# Design review: a helical minibinder against ribosomal protein uL30

The starting design is an 85-residue minibinder that lays its first and third helices against large ribosomal subunit protein uL30 from Pyrococcus furiosus.

Target sequence: MAKLAVIRIRGRVNVKRPVRDTLAMLRLHRVNHCVIVDDTPSYLGMLQKAKDYITWGEINAETLAKLIRKRGRLIGNKPVTDEYVKEKLGMTIEEFAQKVVNGEMSLKDLPNLKPVFRLHPPRGGFRGSKKRSFKEGGALGYRGEKINELIERML

Starting binder: DDKNDQDLITLYMLLRILKRRAEEAKKTSKKAKEFEKLEQDIQQLMDKVDALKADDGVSAKEKKKIIDAYIDQLNGLLALYAKLQ

A model of the two together, with the target as the first chain:
């Protein structure tokens, strides 16, 4: 089982209804919002439907830990701290991220964690057109493990 | 705009992920034979996607039509997987 990071990179102008509904189901309401999803058939279908508006790939534990630490928010817009994760789960943020990537835990196991990470626009830009595929020098679509480098530029 | 190549890469990666899930489900499911058939159907589509990506003799317009058909097949495989769970 893999954990996929999915980032919305194109806005709301002229989005067809099936795609708009799919982006809403993914909780990707705004550009630069990021979600972490399992590779279930339901999510794979959503990635296919929203393919022209997102970039995505396999997130690793190191990046997920940084994402939680820097952009993770609890209800009330409070940051995720080591003290909070130790109190609730008995582990560090890094240990939690590793267990999530390994499929041993879910992000939902951390109480009050908001399901969407609001990212900063990437330093150095997306390095390509938001309307061109990543493989063709653009920003769009599947980028594999390179999603981790992008996330770090958006923290 | 190399949209066709992007769509073929997306198709292949989604199919590969779905195939891995079907292989794992086969190990523990009472519907192992159905998952094995699904795995084979996924692989057949992956092979077609690879062949189309490599085929310089197919125009961009024709590739798009075939890609749209392959997307419909992916959606069918996703629905079948969900039904077998």
């Amino acid at each position: 089982m893999a954990k996929l990071a999915v980032i919305r990179i194109r806005g709301r102008v002229n989005v067809k209804r099936p795609v708009r509904d799919t982006l809403a189901m993914l909780r990707l309401h705004r550009v630069n919002h990021c979600v972490i999803v399992d590779d279930t058939p339901s999510y794979l279908g959503m990635l296919q439907k929203a393919k022209d508006y997102i970039t995505w790939g396999e997130i690793n534990a190191e990046t997920l830990a940084k994402l939680i630490r820097k952009r993770g928010r609890l209800i009330g817009n409070k940051p995720v701290t080591d003290e909070y994760v130790k109190e609730k789960l008995g582990m560090t943020i890094e240990e939690f991220a590793q267990k999530v990537v390994n499929g041993e835990m879910s992000l939902k196991d951390l109480p009050n964690l908001k399901p969407v990470f609001r990212l900063h626009p990437p330093r150095g830009g997306f390095r390509g057109s938001k309307k061109r595929s990543f493989k063709e020098g653009g920003a769009l679509g599947y980028r594999g493990e390179k999603i981790n480098e992008l996330i770090e530029r958006m923290l | 705009d190399d949209k066709n190549d992007q769509d073929l890469i997306t198709l292949y990666m989604l199919l590969r992920i779905l195939k891995r899930r079907a292989e794992e489900a086969k190990k523990t499911s009472k519907k192992a034979k159905e998952f094995e058939k699904l795995e084979q159907d996924i692989q057949q589509l992956m092979d077609k996607v690879d062949a189309l990506k490599a085929d310089d003799g197919v125009s961009a317009k024709e590739k798009k039509k075939i890609i749209d058909a392959y997307i419909d097949q992916l959606n069918g495989l996703l629905a079948l997987y969900a039904k077998l769970q």

On binder helix 1, L14, I17 and L18 cover a hydrophobic patch around target L44, flanked by salt bridges from K3 to target D52, D7 to target K51 and R21 to target D39. Helix 3 rests against target P41, L44 and Q48. All structures and binding effects here are computed, and would need to be confirmed by experiment. Each round modifies the baseline, meaning the best design so far, and is ranked against it.

## The ends of helix 1 and the supporting helices

Round 1 makes R21→H. The binder's arginine forms a salt bridge with target D39, hydrogen-bonds to its backbone and touches T40 and P41. The variant ranks worse. Histidine keeps the backbone bond and meets target M1 and P41, but the salt bridge goes, as does the one from binder D7 to target K51. Those losses may explain the cost in this setting.

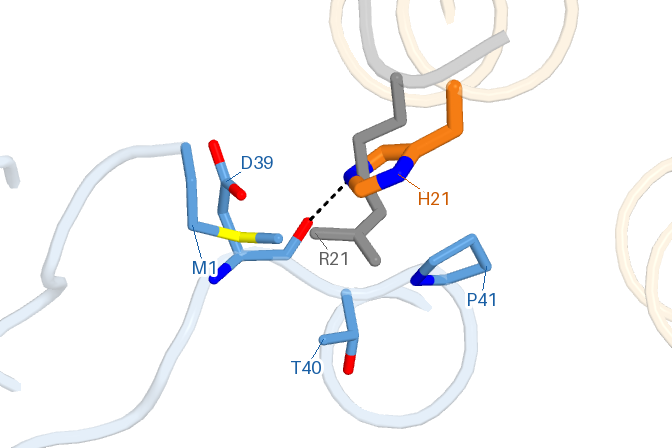
R21→H beside target M1, D39, T40 and P41, with the old side chain gray, the new one orange and target residues blue. Here and below, any dashes link polar atoms that lie close in one sampled model; the text goes by what most predictions agree on, which may be fewer bonds.

Round 2 pairs R21→H with D5→E, which replaces a binder aspartate lying near the like-charged target E136. The pair is predicted to be neutral and is not kept. H21 sits as in round 1, while E5 leans on target K135. Easing the repulsion from E136 may offset the cost of the histidine.

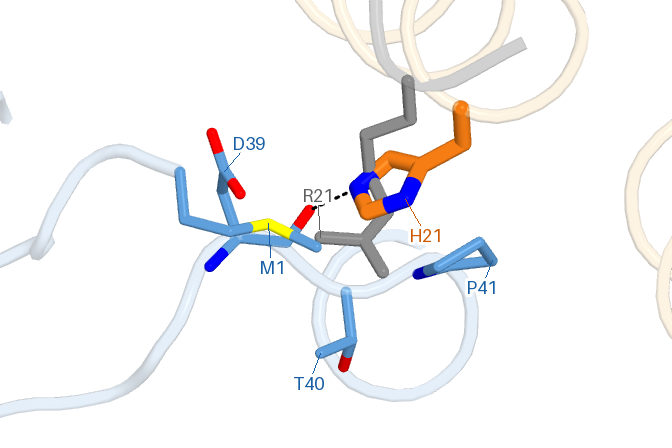
R21→H with target M1, D39, T40 and P41.

Round 3 makes K53→E on binder helix 2, where the lysine has no lasting contact with the target. The change is predicted to be strongly deleterious. The binder can no longer be placed reliably on the target, so contacts offer no explanation.

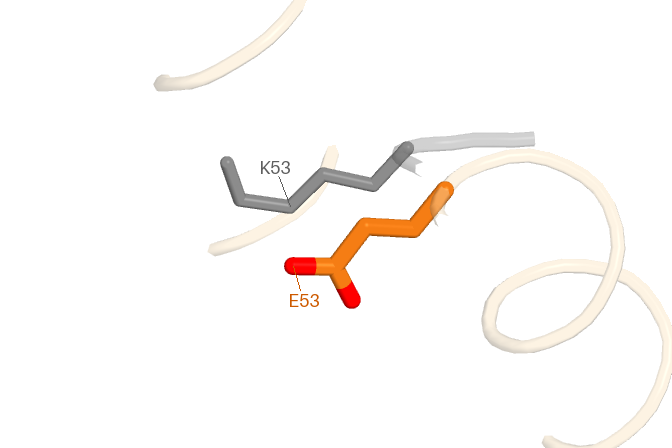
K53→E, with no target residue near enough to draw.

Round 4 combines R21→H, beside target D39, with I71→V on helix 3, where the isoleucine touches target Q48. The variant ranks slightly lower than the baseline. V71 still reaches Q48, and H21 again keeps the backbone bond to D39 without the salt bridge. Since histidine alone also ranks lower, the valine appears to add no penalty here.

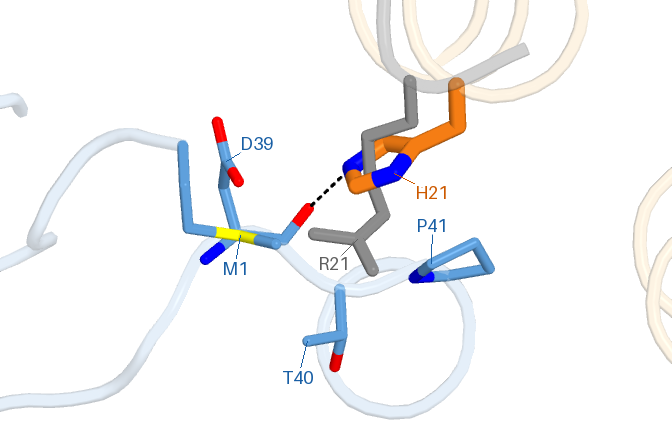
R21→H among target residues M1, D39, T40 and P41.

## The hydrophobic patch and its rim

Round 5 makes I17→Y, at a binder isoleucine nestled against target D39, L44 and W56. This is expected to reduce affinity sharply. The tyrosine hydrogen-bonds to D39 and touches L44 and Y142, but loses W56. Its ring is probably too bulky for the site, and the new polar bond seems poor compensation for a close hydrophobic fit.

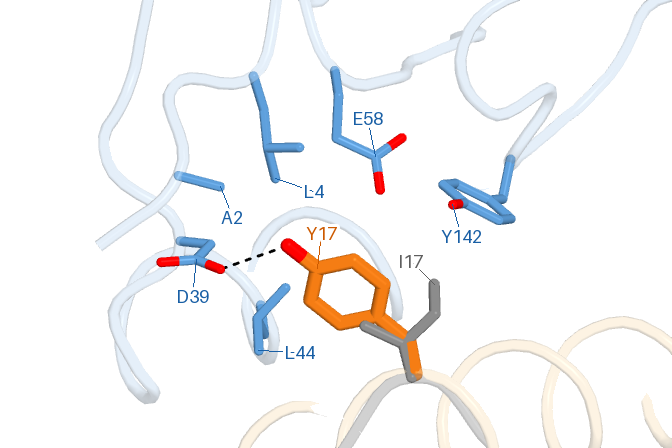
I17→Y near target D39, L44, E58 and Y142, with the old binder laid onto the new pose.

Round 6 makes D2→E near the binder's N terminus, where the aspartate has no consistent partner. The variant ranks about level, and the starting design remains the baseline. The longer side chain forms a salt bridge with target R132 but also approaches E136, so attraction and repulsion may cancel.

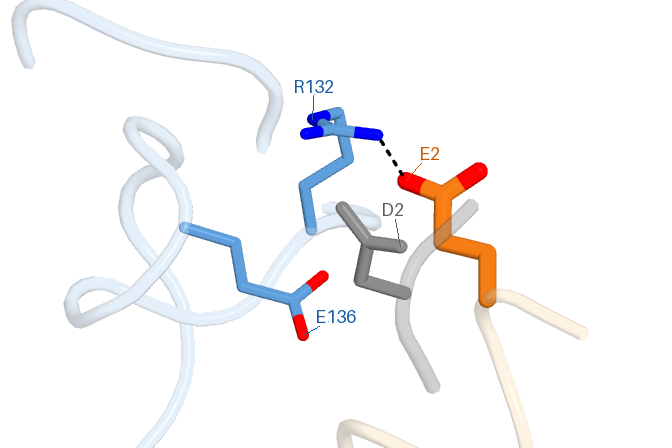
D2→E with target R132 and E136.

Round 7 combines K53→E with L74→F. Binder K53 has no regular target contact, and L74 on helix 3 lies against target Q48. The pair is predicted to be beneficial and becomes the baseline. F74 touches target L44 as well as Q48, E53 meets target F134, and the binder shifts. Its Q6 and T10 now hydrogen-bond to the backbone of target L140 and Y142, respectively.

The contrast with round 3 shows that phenylalanine helps when E53 is present, perhaps by filling more space beside the target helix. L74→F is never tested alone, so whether E53 contributes is unresolved.

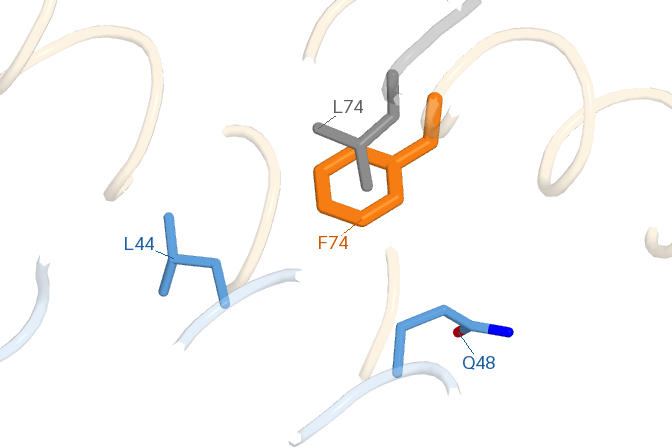
L74→F with target L44 and Q48.

## The loop around target Y142 and the contact at Q48

Round 8 makes I9→M, where the binder's isoleucine now rests on target F134. The change is predicted to be neutral and is not carried forward. Methionine only grazes target Y142, and binder Y12 loses its contacts with target F134 and K135 while binder D2 gains contacts with K135 and E136. The exchange may be roughly even.

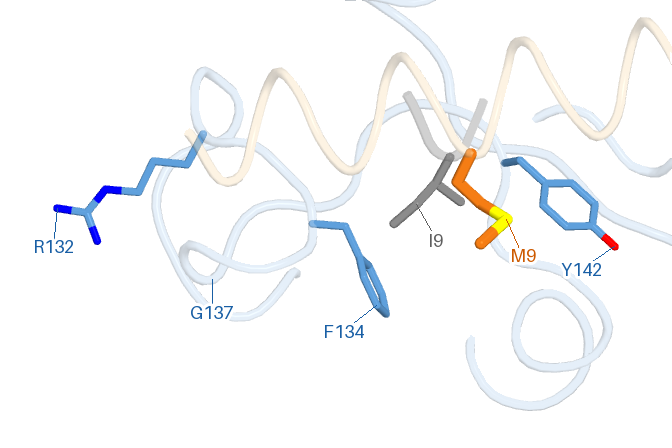
I9→M with target R132, F134, G137 and Y142.

Round 9 makes T10→I, replacing the binder threonine that hydrogen-bonds to the backbone of target Y142. The variant ranks far lower, and no dependable binding arrangement emerges. Isoleucine is larger and has no hydroxyl, so it plausibly crowds the loop while leaving a backbone polar group without a partner.

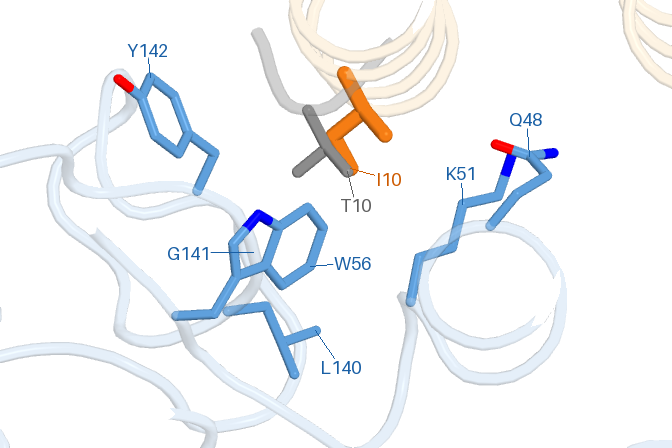
T10→I with target Q48, K51, W56 and L140 through Y142.

Round 10 makes I71→V alone, trimming a methyl group from the binder residue that touches target Q48. This is predicted to weaken binding greatly. Valine still meets Q48, but the binder moves, losing the bond from T10 to target Y142 and the salt bridge from D7 to target K51. Given the mild result in round 4, the arrangement adopted in round 7 may be more sensitive to this position.

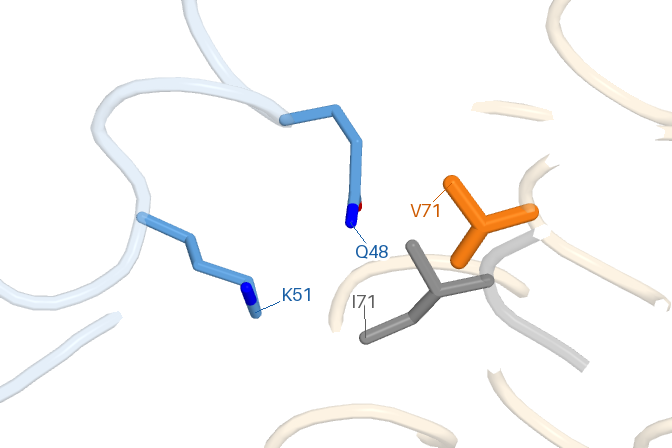
I71→V with target Q48 and K51.

Round 11 makes Y12→A. The binder's tyrosine lies along target F134 and K135 and hydrogen-bonds to the latter. The variant ranks much worse. Alanine holds no contact, the binder shifts, and its Q6 loses the backbone bond to target L140. Round 8 sheds the same tyrosine contacts at no cost, so the ring may also matter for supporting the binder's own shape.

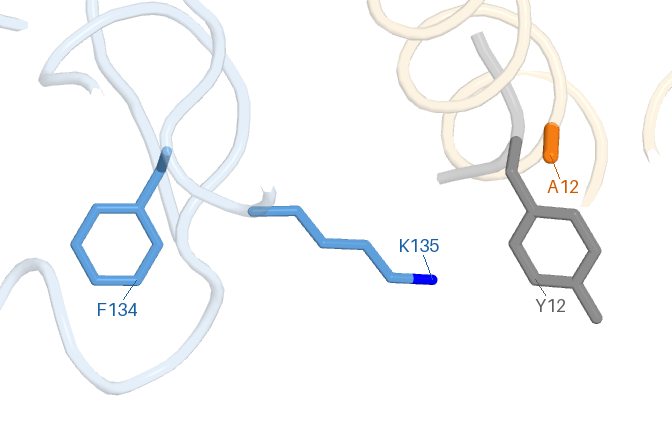
Y12→A with target F134 and K135.

## The edge at target D39 and P41

Round 12 makes L18→I and D50→Y together. Binder L18 touches target P41 and L44, and D50 on helix 2 forms a salt bridge with target K135. The pair is predicted to be highly deleterious, leaving the binder's placement uncertain. Branching close to the backbone could disturb the fit at position 18, and tyrosine cannot keep the salt bridge, but the two effects cannot be separated.

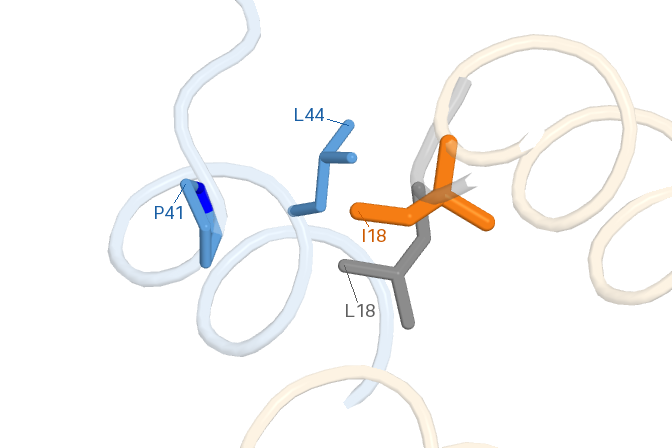
L18→I with target P41 and L44.

Round 13 applies R21→H to the current baseline. The arginine touches target M1, T40 and P41 and holds D39 by a salt bridge and a backbone hydrogen bond. The change is expected to enhance affinity and is carried forward. Histidine retains the backbone bond and the P41 contact.

The same change ranks worse in round 1, and the salt bridge is lost both times, so local contacts do not explain the reversal. A compact ring may simply suit the shifted binder better.

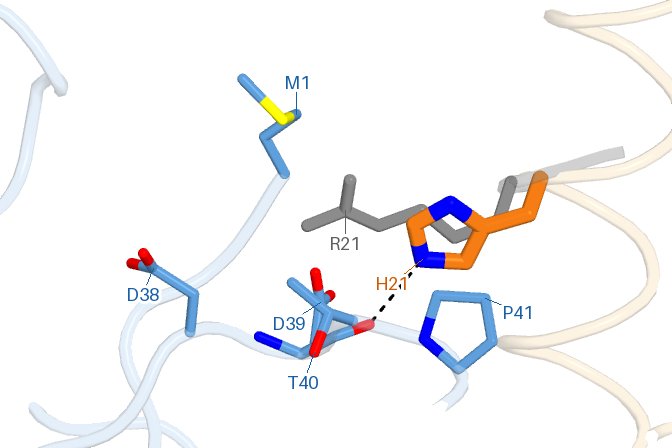
R21→H with target M1, D38, D39, T40 and P41.

Round 14 makes R20→K, at a binder arginine that forms a salt bridge with target D39. The variant ranks slightly worse. Lysine loses that pairing and merely brushes target M1. As the charge is unchanged, the small preference probably reflects arginine's longer reach and broader hydrogen-bonding group.

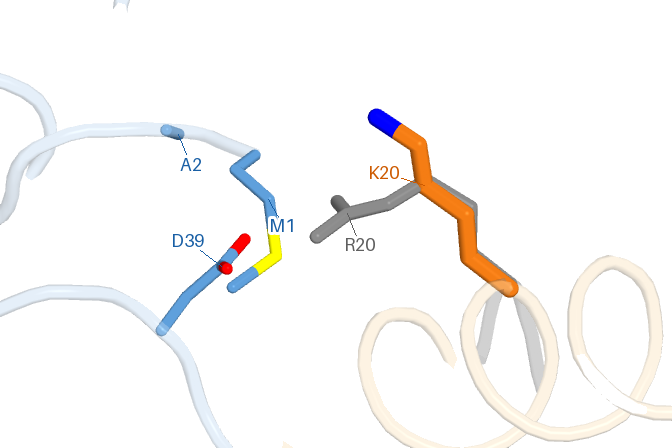
R20→K with target M1, A2 and D39.

## Helix 3 along target Q48 and P41

Round 15 combines I71→N and Y81→L, at binder residues that touch target Q48 and P41, respectively. The pair is expected to reduce affinity substantially. Both new side chains keep those partners, yet binder L18 loses contact with target P41 and L44. Altering helix 3 may disturb how helix 1 sits, though neither change can be blamed individually.

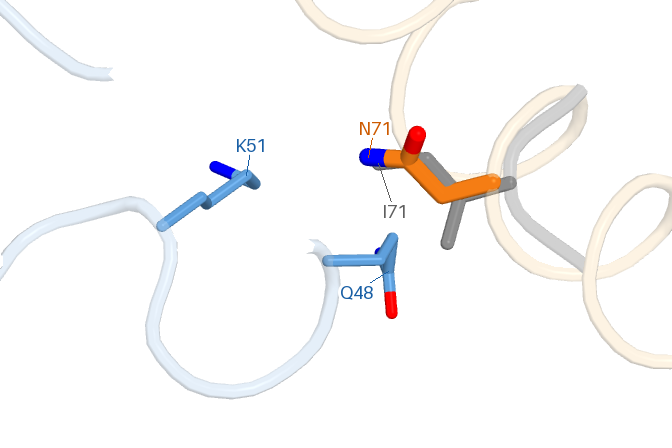
I71→N with target Q48 and K51.

Round 16 makes F74→T, where the binder's ring lies against target Q48. The variant ranks far below the baseline. Threonine still touches Q48, but helix 1 rearranges its contacts: T10 and M13 meet target W56, while K3 and Q6 let go of target L140. In line with round 7, a large hydrophobic residue here seems to help hold helix 1 against the target loop.

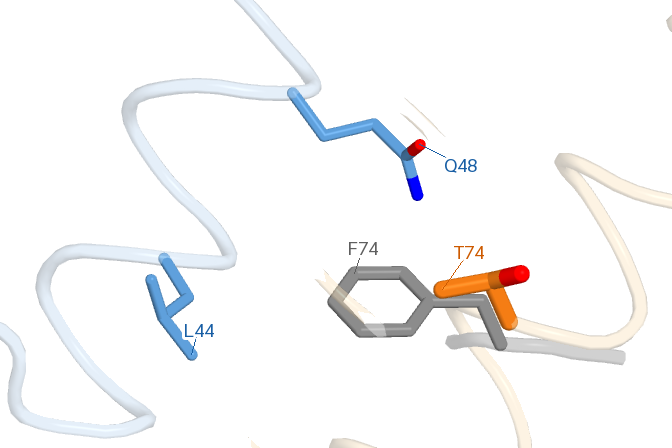
F74→T with target L44 and Q48.

## Helix 1 along target L140 and Y142

Round 17 makes M13→A, at a binder methionine resting on target Y142. The change is predicted to strengthen binding and joins the baseline. Alanine still touches Y142, and binder R16 gains a hydrogen bond to that tyrosine and a salt bridge with target E58. Removing bulk probably lets R16 approach, which appears to outweigh the contacts that binder L8 and Y12 lose with target F134.

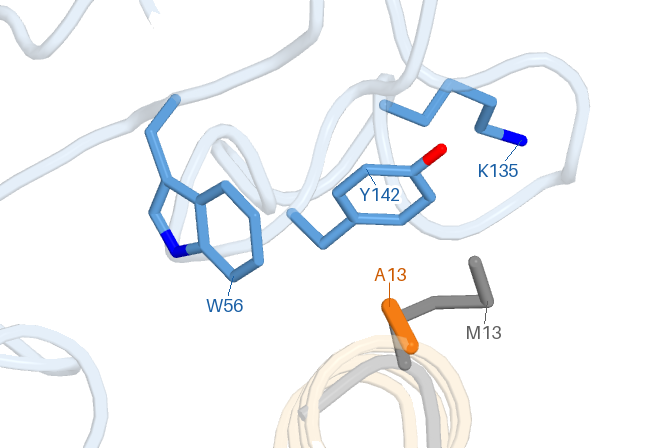
M13→A with target W56, K135 and Y142.

Round 18 combines Q6→D and I71→T, where the binder's glutamine touches target L140 and its isoleucine target Q48. The pair is predicted to be neutral, so the baseline stands. Both contacts persist, and D6 adds a salt bridge with target R127. That gain could mask a cost at position 71, or both changes could be harmless; neither is tested alone.

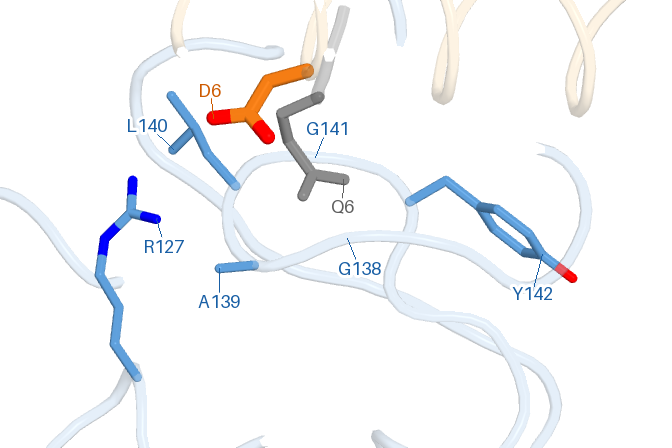
Q6→D with target R127 and G138 through Y142.

## The interface as a whole

The best design is the baseline from round 17, carrying M13→A, R21→H, K53→E and L74→F. It ranks far higher than the starting design, and its interface is predicted with confidence.

Its sequence: DDKNDQDLITLYALLRILKRHAEEAKKTSKKAKEFEKLEQDIQQLMDKVDALEADDGVSAKEKKKIIDAYIDQFNGLLALYAKLQ

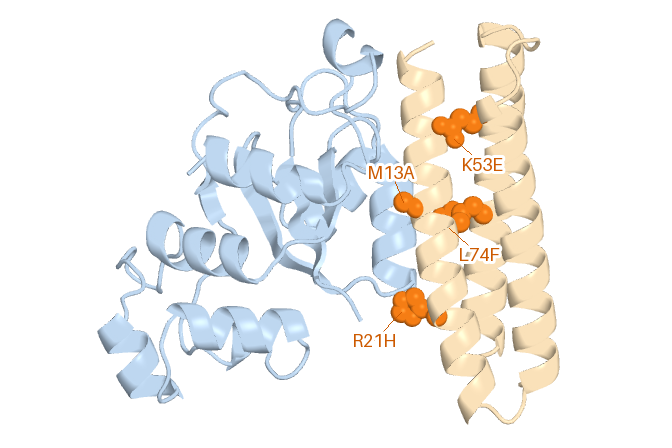
The whole final complex, with the target pale blue, the binder pale orange and the side chains that differ from the start as orange spheres.

The predictions favor an aliphatic center on binder helix 1, with L14 and I17 over target L44 and W56, and L18 beside target P41. Facing target Y142, they favor a small hydrogen-bonding residue at binder position 10 and alanine at 13, which seems to leave R16 room to reach target E58. At target D39, arginine is slightly preferred to lysine at binder position 20, while histidine outranks arginine at 21 only in the design carrying E53 and F74.

On helix 3, the predictions favor a large aromatic residue at 74, tested here alongside E53. Isoleucine is the safest choice at 71, although smaller residues are tolerated in some combinations, and L78 and Y81 complete the cover of target P41. Binder positions 2, 5, 6 and 9 appear more permissive.

The changes to avoid are a bulky ring at 17, a larger nonpolar residue at 10, small residues at 12 or 74, and E53 without F74. The pairs L18→I with D50→Y and I71→N with Y81→L are also strongly disfavored. Several costly changes keep their own contact while helix 1 loses others, so the predictions favor side chains that preserve the seating of the whole binder, from the hydrophobic patch to the loop at target L140 and Y142.